Walking through an antibody design against a cro/C1-type helix-turn-helix protein

The target was an HTH cro/C1-type domain-containing protein from Bdellovibrionota, possibly just one domain of it: MKQDAKYDKKLKEFGMRVRSIREAKGWTLEQTEDYGWSNWQHLQKIESGKNVTLATIFKICEVFKIDPQTLFKD

The starting binder was an antibody Fv with these heavy-chain (HC) and light-chain (LC) variable domains: VH: EVQLVESGGGLVQPGGSLRLSCATSGFKFSGLLMSWVRQPPGKALEWLGFIRDKRSGETTEYSASVKGRFSISRDNSQSILYLQMNTLRAEDSATYYCARGNFGSTPRYYWGQGTSVTVSS VL: DIVMTQSPSSLAVSAGEKVTMSCKSSQSLLHKIANINLLAWYQQKPGQSPKLLIYWASERQSGVPDRFTGSGSGTDFTLTINGVQAEDLAVYYCKQSLDGPTFGGGTKLELK

Predicted structure:
Amino acid sequence: MKQDAKYDKKLKEFGMRVRSIREAKGWTLEQTEDYGWSNWQHLQKIESGKNVTLATIFKICEVFKIDPQTLFKD
Amino acid sequence: EVQLVESGGGLVQPGGSLRLSCATSGFKFSGLLMSWVRQPPGKALEWLGFIRDKRSGETTEYSASVKGRFSISRDNSQSILYLQMNTLRAEDSATYYCARGNFGSTPRYYWGQGTSVTVSS
Amino acid sequence: DIVMTQSPSSLAVSAGEKVTMSCKSSQSLLHKIANINLLAWYQQKPGQSPKLLIYWASERQSGVPDRFTGSGSGTDFTLTINGVQAEDLAVYYCKQSLDGPTFGGGTKLELK
């Protein structure tokens, strides 16, 4: 089910945060597969604001070696 | 082998324009963020701006010193990076380098050999 | 703007000596989410383009001799050369990439 428009801004903000982490590490989308991400096109959609499952959040934290809490800090 | 070769430098009068090119080979150019950096004679390096990879939207960011006067573009089909420099000033005289990667703080960051730009009357 | 301050501006040492140079930033360079310090060290030999030595404050770029060591975090960073060689004659720059990248003024290394 798609999220309603109320959450669209938050999803885009989350996606930009994920992009910021990837770019801070100096990784291209495709290079993330060298570090354990399985599908760079999925990551591209996440960075653009696509909604994610909790399992995907844990995968992000595992690949980028970050604390889950930091993904949601202001 | 990764190669970056800058060209298009030369002598130009104040207020003039110049377009630099950076021909690249040995890597997937369209998948990488590309940067421009300059070094005035005898002075420190200065970052000018970057352009993001194709899949990240090719957005650009510029240093305050050149914003509004310089623009960065890329031709992913030919693997060429460009720097358009307008309204040139004497303080823009420098060696200009193209660089692969984000801000030089990333793995596998590479620089070209540079092209010289002199702005004088 | 994040101001990067390098010291000393120059130094002269004999081959085989240990050298240490400092880079200080006006703000912390820690990317808190990624937990990395966005600080790099470059070497520029006379007549050459700059080359990356150290990234993420302490990680050596491929092909860089292990006599080069980067350390520090936050606002204070150090480049150390253990056993300087003649080929290390260069200017060394630090650079931050946390926010609108900026370089330090450089440290010139000369051999006696």

Numbering runs sequentially along each chain, not by an antibody scheme, and residues without an HC or LC label belong to the target. The site comprised a helical stretch from Arg17 to Lys25, a loop carrying Gly26 and Thr28, and further helical residues including Glu30, Gln31, Trp40 and Gln44. Ile66 and Thr70 contributed from later in the chain.

All structures and binding outcomes here came from computer modelling, not from experiment. Each trial was compared with the parent sequence, meaning the best design up to that point. The starting antibody could not be placed reliably on the target.

Trial 1. HC Lys28 to Tyr, together with LC Ala34 to Lys, was predicted to weaken binding. Neither the parent sequence nor the variant had a dependable position on the target, so no contact could explain the difference. Both substitutions were dropped.

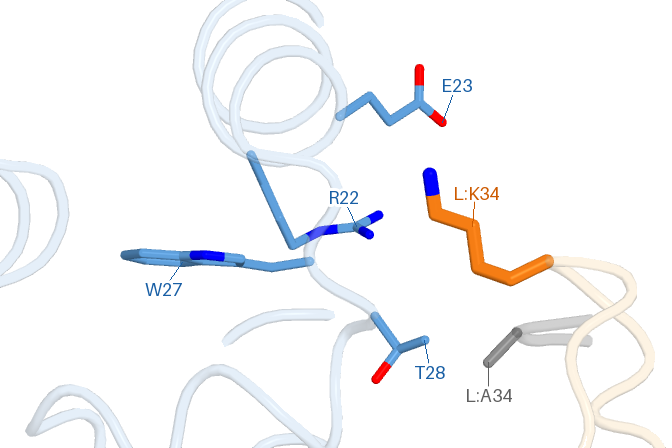
LC Ala34 to Lys near Arg22, Glu23, Trp27 and Thr28, with the old binder laid onto the new pose; close-ups show old side chains gray, new ones orange and target residues blue. The close-ups each come from a single predicted structure, whose polar contacts are dashed; the text goes by what most predictions agree on, which may be fewer bonds.

Trial 2. HC Leu33 to Ala was predicted to strengthen binding and was kept. The antibody now took up a defined position, although the alanine, in CDR-H1, only grazed Thr28. With so little direct contact, the benefit may have come from removing bulk and letting the surrounding loops settle against the target.

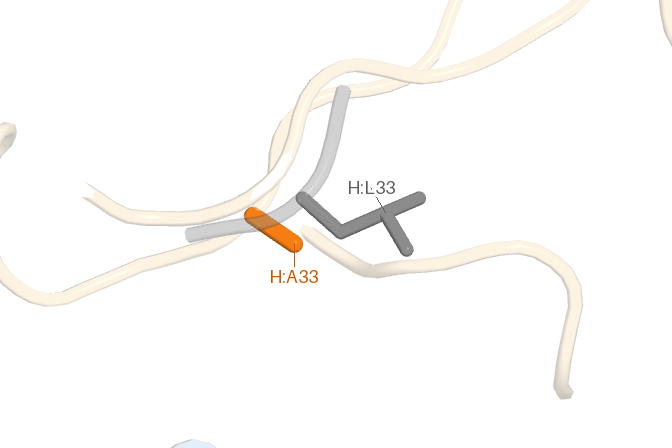
HC Leu33 to Ala, with no target residue near enough to draw.

Trial 3. With HC Leu32 to Glu and HC Arg55 to Gly, predicted affinity rose, and both entered the parent sequence. HC Leu32 had rested against Gln31, whereas the glutamate hydrogen-bonded to it, a good match for a polar amide. In CDR-H2, the glycine gave up the arginine's packing on Trp40 but kept the backbone hydrogen bond to Gln44. Elsewhere, HC Ser56 gained a hydrogen bond to Arg22, HC Lys28 met Glu30, and HC Asn102 met Gly26. A smaller residue may have let the heavy chain seat better, but the two substitutions were not tested separately.

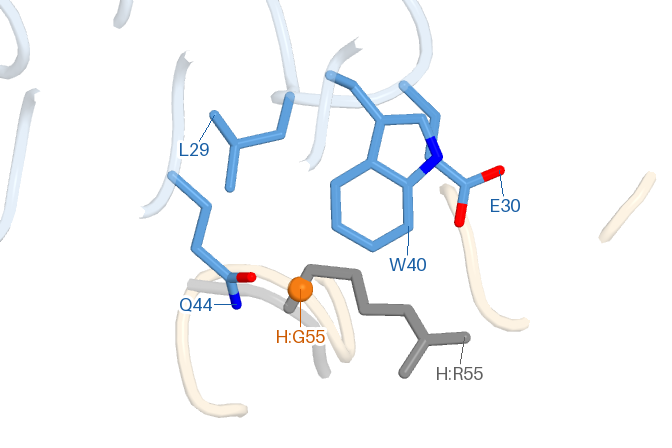
HC Arg55 to Gly beside Leu29, Glu30, Trp40 and Gln44.

Trial 4. The variant carrying LC Ala34 to Glu and LC Trp56 to Gln was expected to be a much weaker binder and was discarded. The alanine had lightly touched Ile21, Lys25, Lys65 and Ile66, while the tryptophan, in CDR-L2, had lain against Lys25. Afterwards, no reliable binding arrangement remained. A charge near two isoleucines could have been costly, as could losing a broad ring against the lysine's hydrocarbon stem.

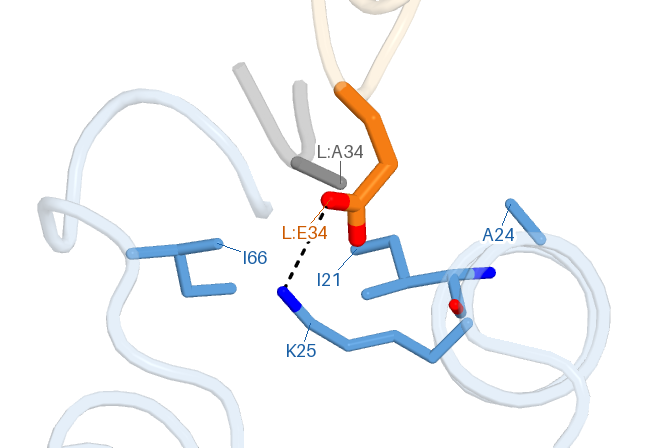
LC Ala34 to Glu near Ile21, Ala24, Lys25 and Ile66.

Trial 5. HC Arg108 to Met left predicted binding essentially unchanged, so the parent sequence stood. This CDR-H3 arginine had packed against Gln31 and formed a salt bridge with Asp34, while methionine made no lasting contact. The hydrogen bond from HC Asn102 to the Glu23 backbone also disappeared. These interactions apparently added little, as can happen when water competes well for polar groups.

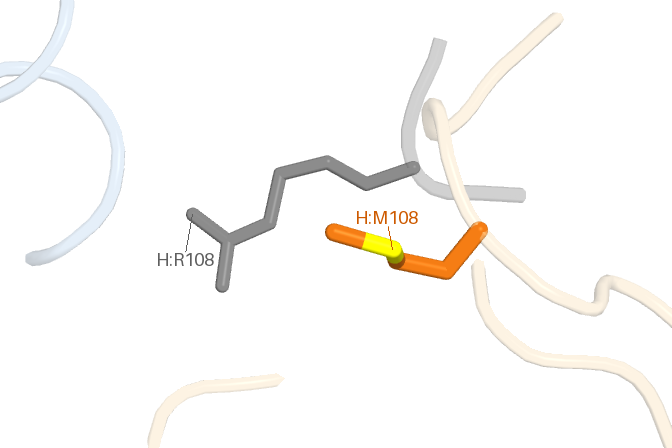
HC Arg108 to Met, with the old binder laid onto the new pose and no target residue within drawing range.

Trial 6. HC Thr106 to Tyr ranked about level with the parent sequence and was not adopted. Threonine had sat against Gly26, whereas the larger tyrosine skimmed Lys25, Gly26, Trp27 and Tyr35. LC His31 gained a hydrogen bond to Ser20, and HC Phe103 came away from Glu23. The position evidently had room for a ring, but reaching more residues loosely brought no net gain.

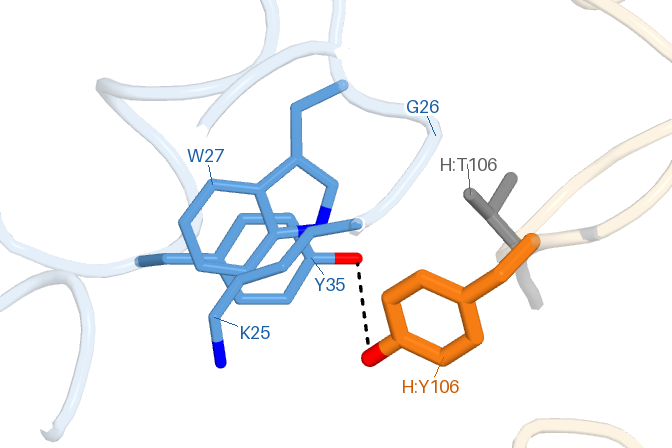
HC Thr106 to Tyr alongside Lys25, Gly26, Trp27 and Tyr35.

Trial 7. HC Phe103 to Pro with HC Ser105 to Ile was predicted to bind about as well as the parent sequence, which was retained. Proline lost the phenylalanine's packing on Glu23, and HC Asn102 lost its bond to that residue's backbone. The isoleucine brushed Lys25 and Gly26, where serine had brushed only Lys25. This part of CDR-H3 seemed tolerant, although opposing effects could have cancelled.

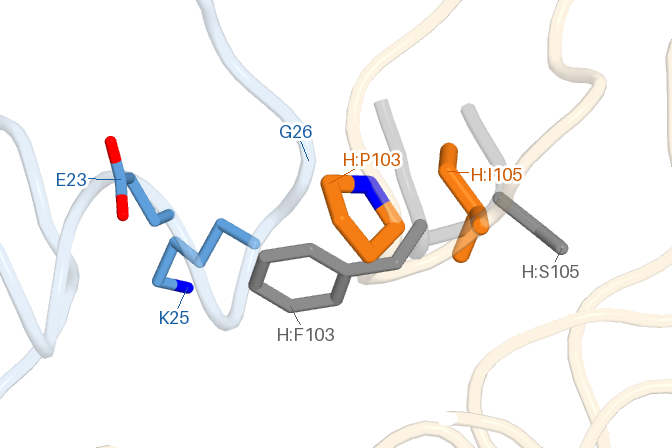
HC Phe103 to Pro and HC Ser105 to Ile near Glu23, Lys25 and Gly26.

Trial 8. Predicted affinity fell with HC Lys28 to Trp and HC Glu32 to Gln, and neither was kept. The lysine had packed against Glu30 and formed a salt bridge with it, while tryptophan made only glancing contact. Glutamine preserved the hydrogen bond to Gln31 and packed there too, though HC Arg108 lost its own packing on Gln31. The missing charge pair was the most plausible cause, but it was not isolated.

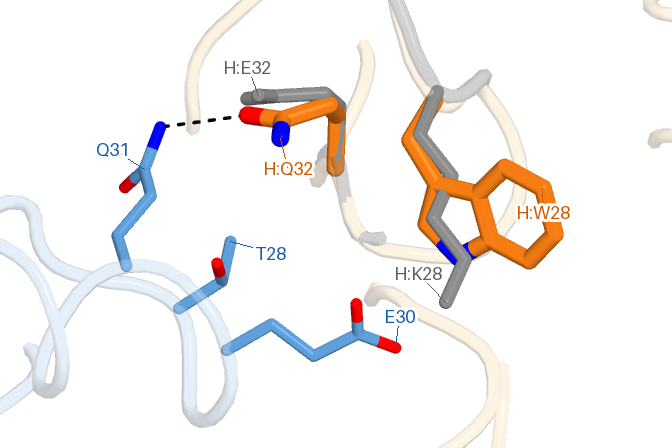
HC Lys28 to Trp and HC Glu32 to Gln by Thr28, Glu30 and Gln31.

Trial 9. HC Ser56 to Ile, paired with LC Ala34 to Gly, was predicted to bind far worse and was rejected. The serine had hydrogen-bonded to Arg22 and, through its backbone, to Arg19. The variant had no trustworthy placement. Isoleucine is bulkier and has no hydroxyl to offer an arginine, while glycine removed the methyl group near Ile21 and Ile66 and may have loosened CDR-L1. Either could have contributed.

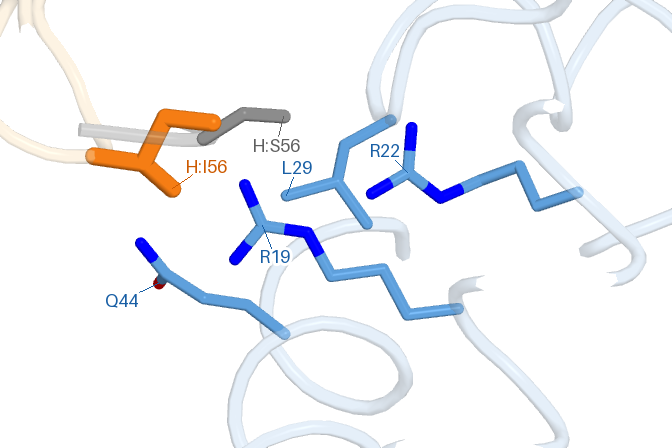
HC Ser56 to Ile near Arg19, Arg22, Leu29 and Gln44, with the variant laid onto the earlier design's pose.

Trial 10. LC His31 to Ile plus LC Trp56 to Met ranked far lower, leaving the parent sequence in place. The two rings had lain against Ala24 and Lys25, respectively, and without them the model found no convincing fit. Both replacements were hydrophobic, which suggested that flat shape or a polar ring atom mattered at one or both positions. As in trial 4, the tryptophan was not changed alone.

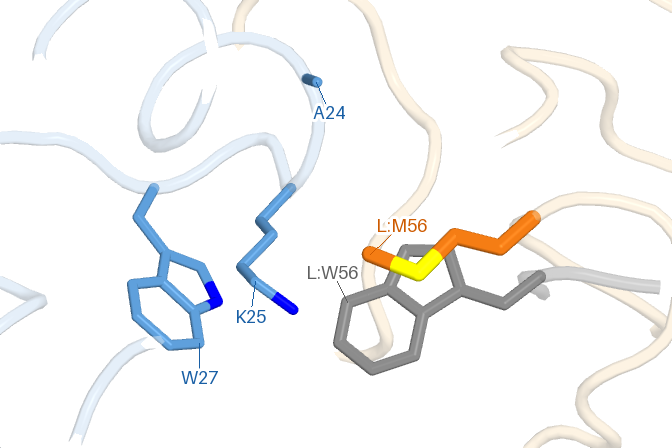
LC Trp56 to Met next to Ala24, Lys25 and Trp27.

Trial 11. HC Ser56 to Arg was predicted to weaken binding sharply and was discarded. The serine's bonds to Arg19 and Arg22 gave way to a complex that could not be modelled with confidence. A long, positive side chain probably suffered both crowding and repulsion beside these arginines. Read with the uncharged isoleucine of trial 9, this suggested a need for a small polar residue.

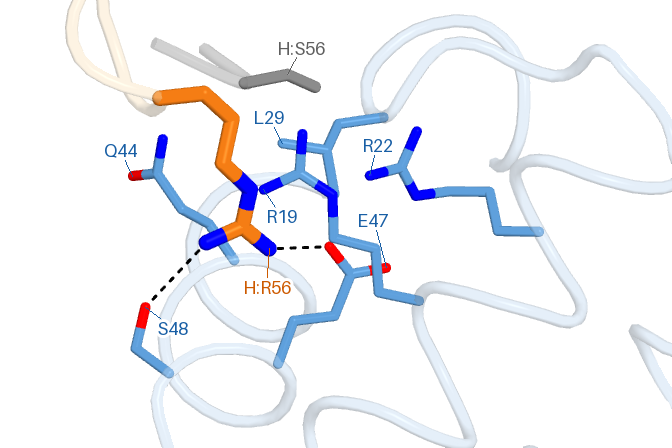
HC Ser56 to Arg among Arg19, Arg22, Leu29, Gln44, Glu47 and Ser48.

Trial 12. HC Gly55 to Ile with HC Asn102 to Ser gave what was expected to be a weaker binder, and it was set aside. Isoleucine packed against Leu29, Glu30 and Trp40 but lost glycine's backbone bond to Gln44. The new serine only grazed Gly26, giving up the asparagine's packing there and its bond to the Glu23 backbone. HC Gly31 and HC Ser56 lost backbone bonds to Thr28 and Arg19, HC Lys28 stopped packing on Glu30, and HC Asp53 came close to that like-charged residue. The added bulk may have displaced the neighbouring loops.

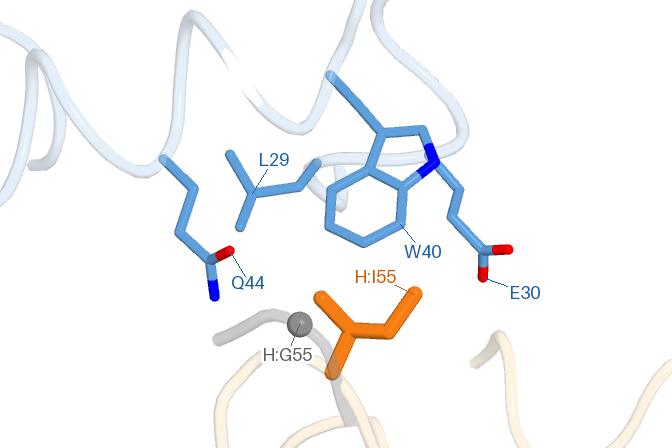
HC Gly55 to Ile beside Leu29, Glu30, Trp40 and Gln44.

Trial 13. HC Phe103 to Ile made no appreciable difference to predicted affinity and was not carried forward. Like proline in trial 7, isoleucine failed to maintain the ring's contact with Glu23, and HC Asn102 again lost its bond to the Glu23 backbone. Both interactions appeared dispensable, so losing that bond was unlikely to explain trial 12 by itself.

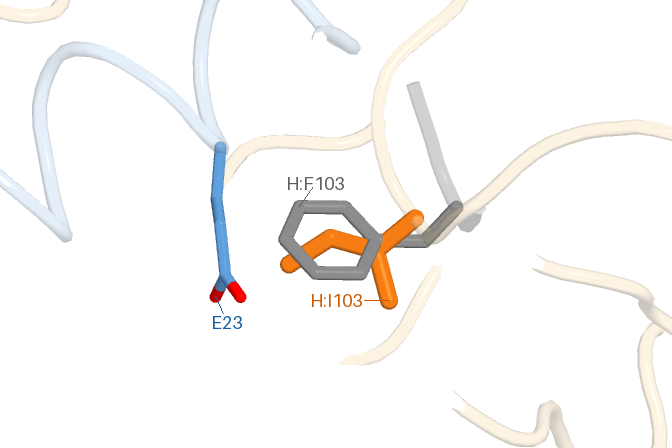
HC Phe103 to Ile near Glu23.

Trial 14. HC Gly55 to Arg and LC Leu98 to Arg together ranked lower, and the parent sequence remained. Locally, HC Arg55 looked attractive: it kept the backbone bond to Gln44, packed against Glu30 and Trp40, and formed a salt bridge with Glu30. However, HC Ser56 lost its bonds to both arginines, and HC Lys28 lost its packing on Glu30. LC Ile33 picked up Leu71, while LC position 98, in CDR-L3, had no persistent contact in either form. As with isoleucine, a large residue at HC position 55 seemed to gain contacts at its neighbours' expense.

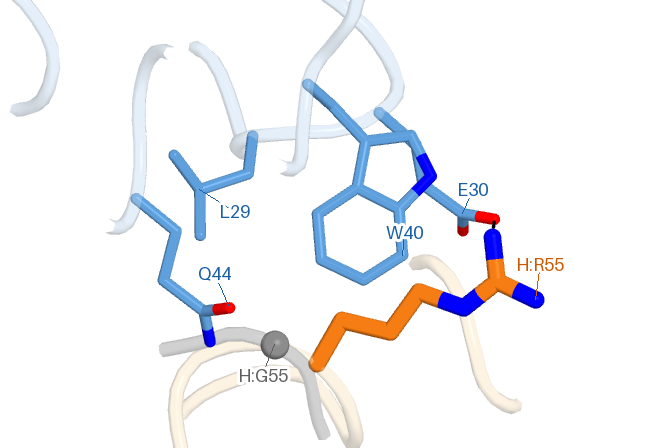
HC Gly55 to Arg with Leu29, Glu30, Trp40 and Gln44.

Trial 15. HC Gly31 to Ser with HC Gly104 to Ser was predicted to bind better and became the parent sequence. HC Ser31 kept the backbone bond to Thr28 and added packing on Glu30, where HC Lys28 stopped packing but retained its salt bridge. HC Ser104 hydrogen-bonded to the Ala24 backbone, whereas glycine had merely skirted Gly26. Serine adds a hydroxyl with little bulk and restricts a loop more than glycine does. Either effect may have helped, at either position.

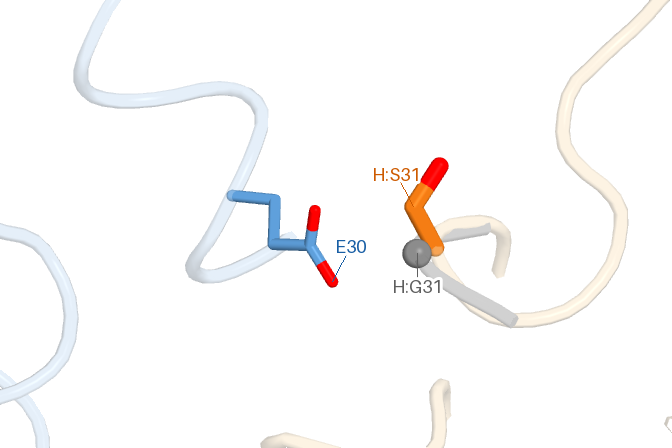
HC Gly31 to Ser next to Glu30.

Trial 16. Predicted affinity held steady with LC Ile33 to Leu and LC Leu98 to Arg, so neither was adopted. Leucine packed against Arg17, Ile21 and Thr70 just as isoleucine had, and LC Ala34 took over from LC His31 in packing on Ile21. LC Arg98 again stayed clear of the target. Its apparent harmlessness here pointed to HC Arg55 as the likelier problem in trial 14.

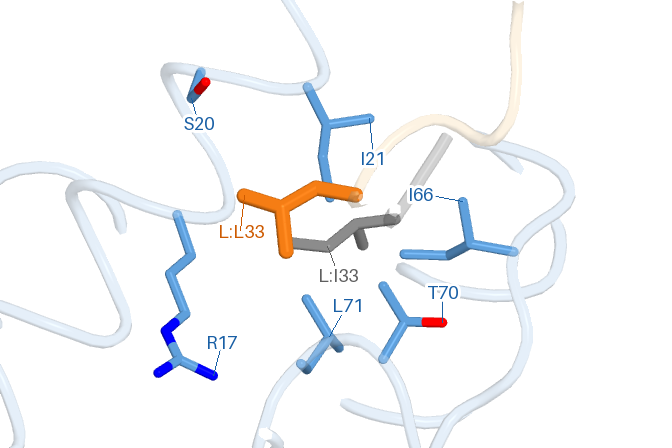
LC Ile33 to Leu among Arg17, Ser20, Ile21, Ile66, Thr70 and Leu71.

Trial 17. HC Ser31 to Asp with HC Ala33 to Leu was expected to be a far weaker binder and was rejected. Aspartate still packed against Glu30, but it brought two negative charges together and lost the backbone bond to Thr28. Leucine lacked even alanine's faint contact with Thr28. HC Asn102 left Gly26, while LC Ile36 gained packing on Ala24. Repulsion and the return of the bulk removed in trial 2 probably both contributed.

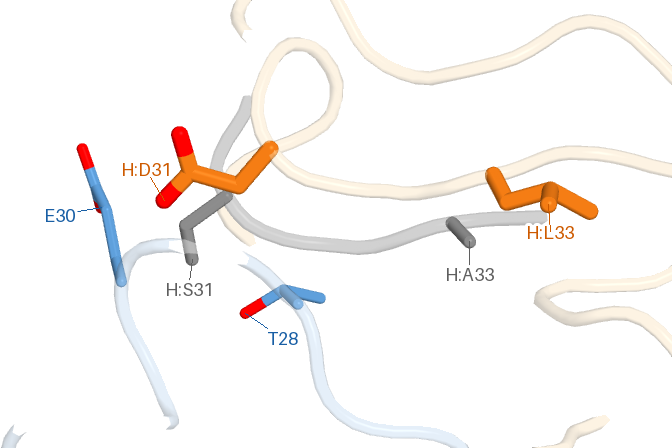
HC Ser31 to Asp and HC Ala33 to Leu near Thr28 and Glu30.

The best design overall was the one from trial 15: VH: EVQLVESGGGLVQPGGSLRLSCATSGFKFSSEAMSWVRQPPGKALEWLGFIRDKGSGETTEYSASVKGRFSISRDNSQSILYLQMNTLRAEDSATYYCARGNFSSTPRYYWGQGTSVTVSS VL: DIVMTQSPSSLAVSAGEKVTMSCKSSQSLLHKIANINLLAWYQQKPGQSPKLLIYWASERQSGVPDRFTGSGSGTDFTLTINGVQAEDLAVYYCKQSLDGPTFGGGTKLELK

It carried HC Gly31 to Ser, HC Leu32 to Glu, HC Leu33 to Ala, HC Arg55 to Gly and HC Gly104 to Ser, with the light chain unchanged. It was predicted to bind far better than the start, although confidence in its modelled interface was only moderate.

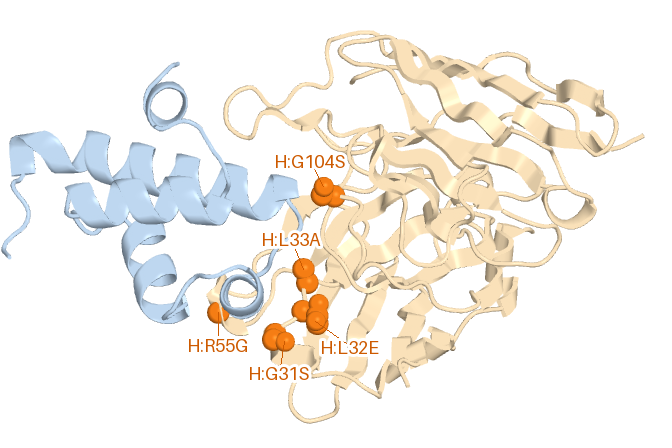
The whole final complex, with the target pale blue, the binder pale orange and side chains that differ from the start as orange spheres.

The predictions favored compact heavy-chain residues that preserved a network of polar contacts. The clearest evidence, from single substitutions, supported alanine at HC position 33 and serine at HC position 56, facing Arg22. Paired substitutions supported HC Lys28 opposite Glu30, HC Ser31 at Thr28, HC Glu32 at Gln31, HC Gly55 at Gln44 and HC Ser104 at the Ala24 backbone. On the light chain, they favored keeping the rings of LC His31 and LC Trp56 against Ala24 and Lys25, and alanine at LC position 34. Either isoleucine or leucine suited LC position 33, by Ile21.

HC positions 103, 106 and 108 tolerated the replacements tried, as did HC position 105 in a pair. The predictions argued against bulk at HC positions 33, 55 and 56, positive charge beside Arg19 and Arg22, and additional negative charge beside Glu30, even when a new side chain made more contacts of its own.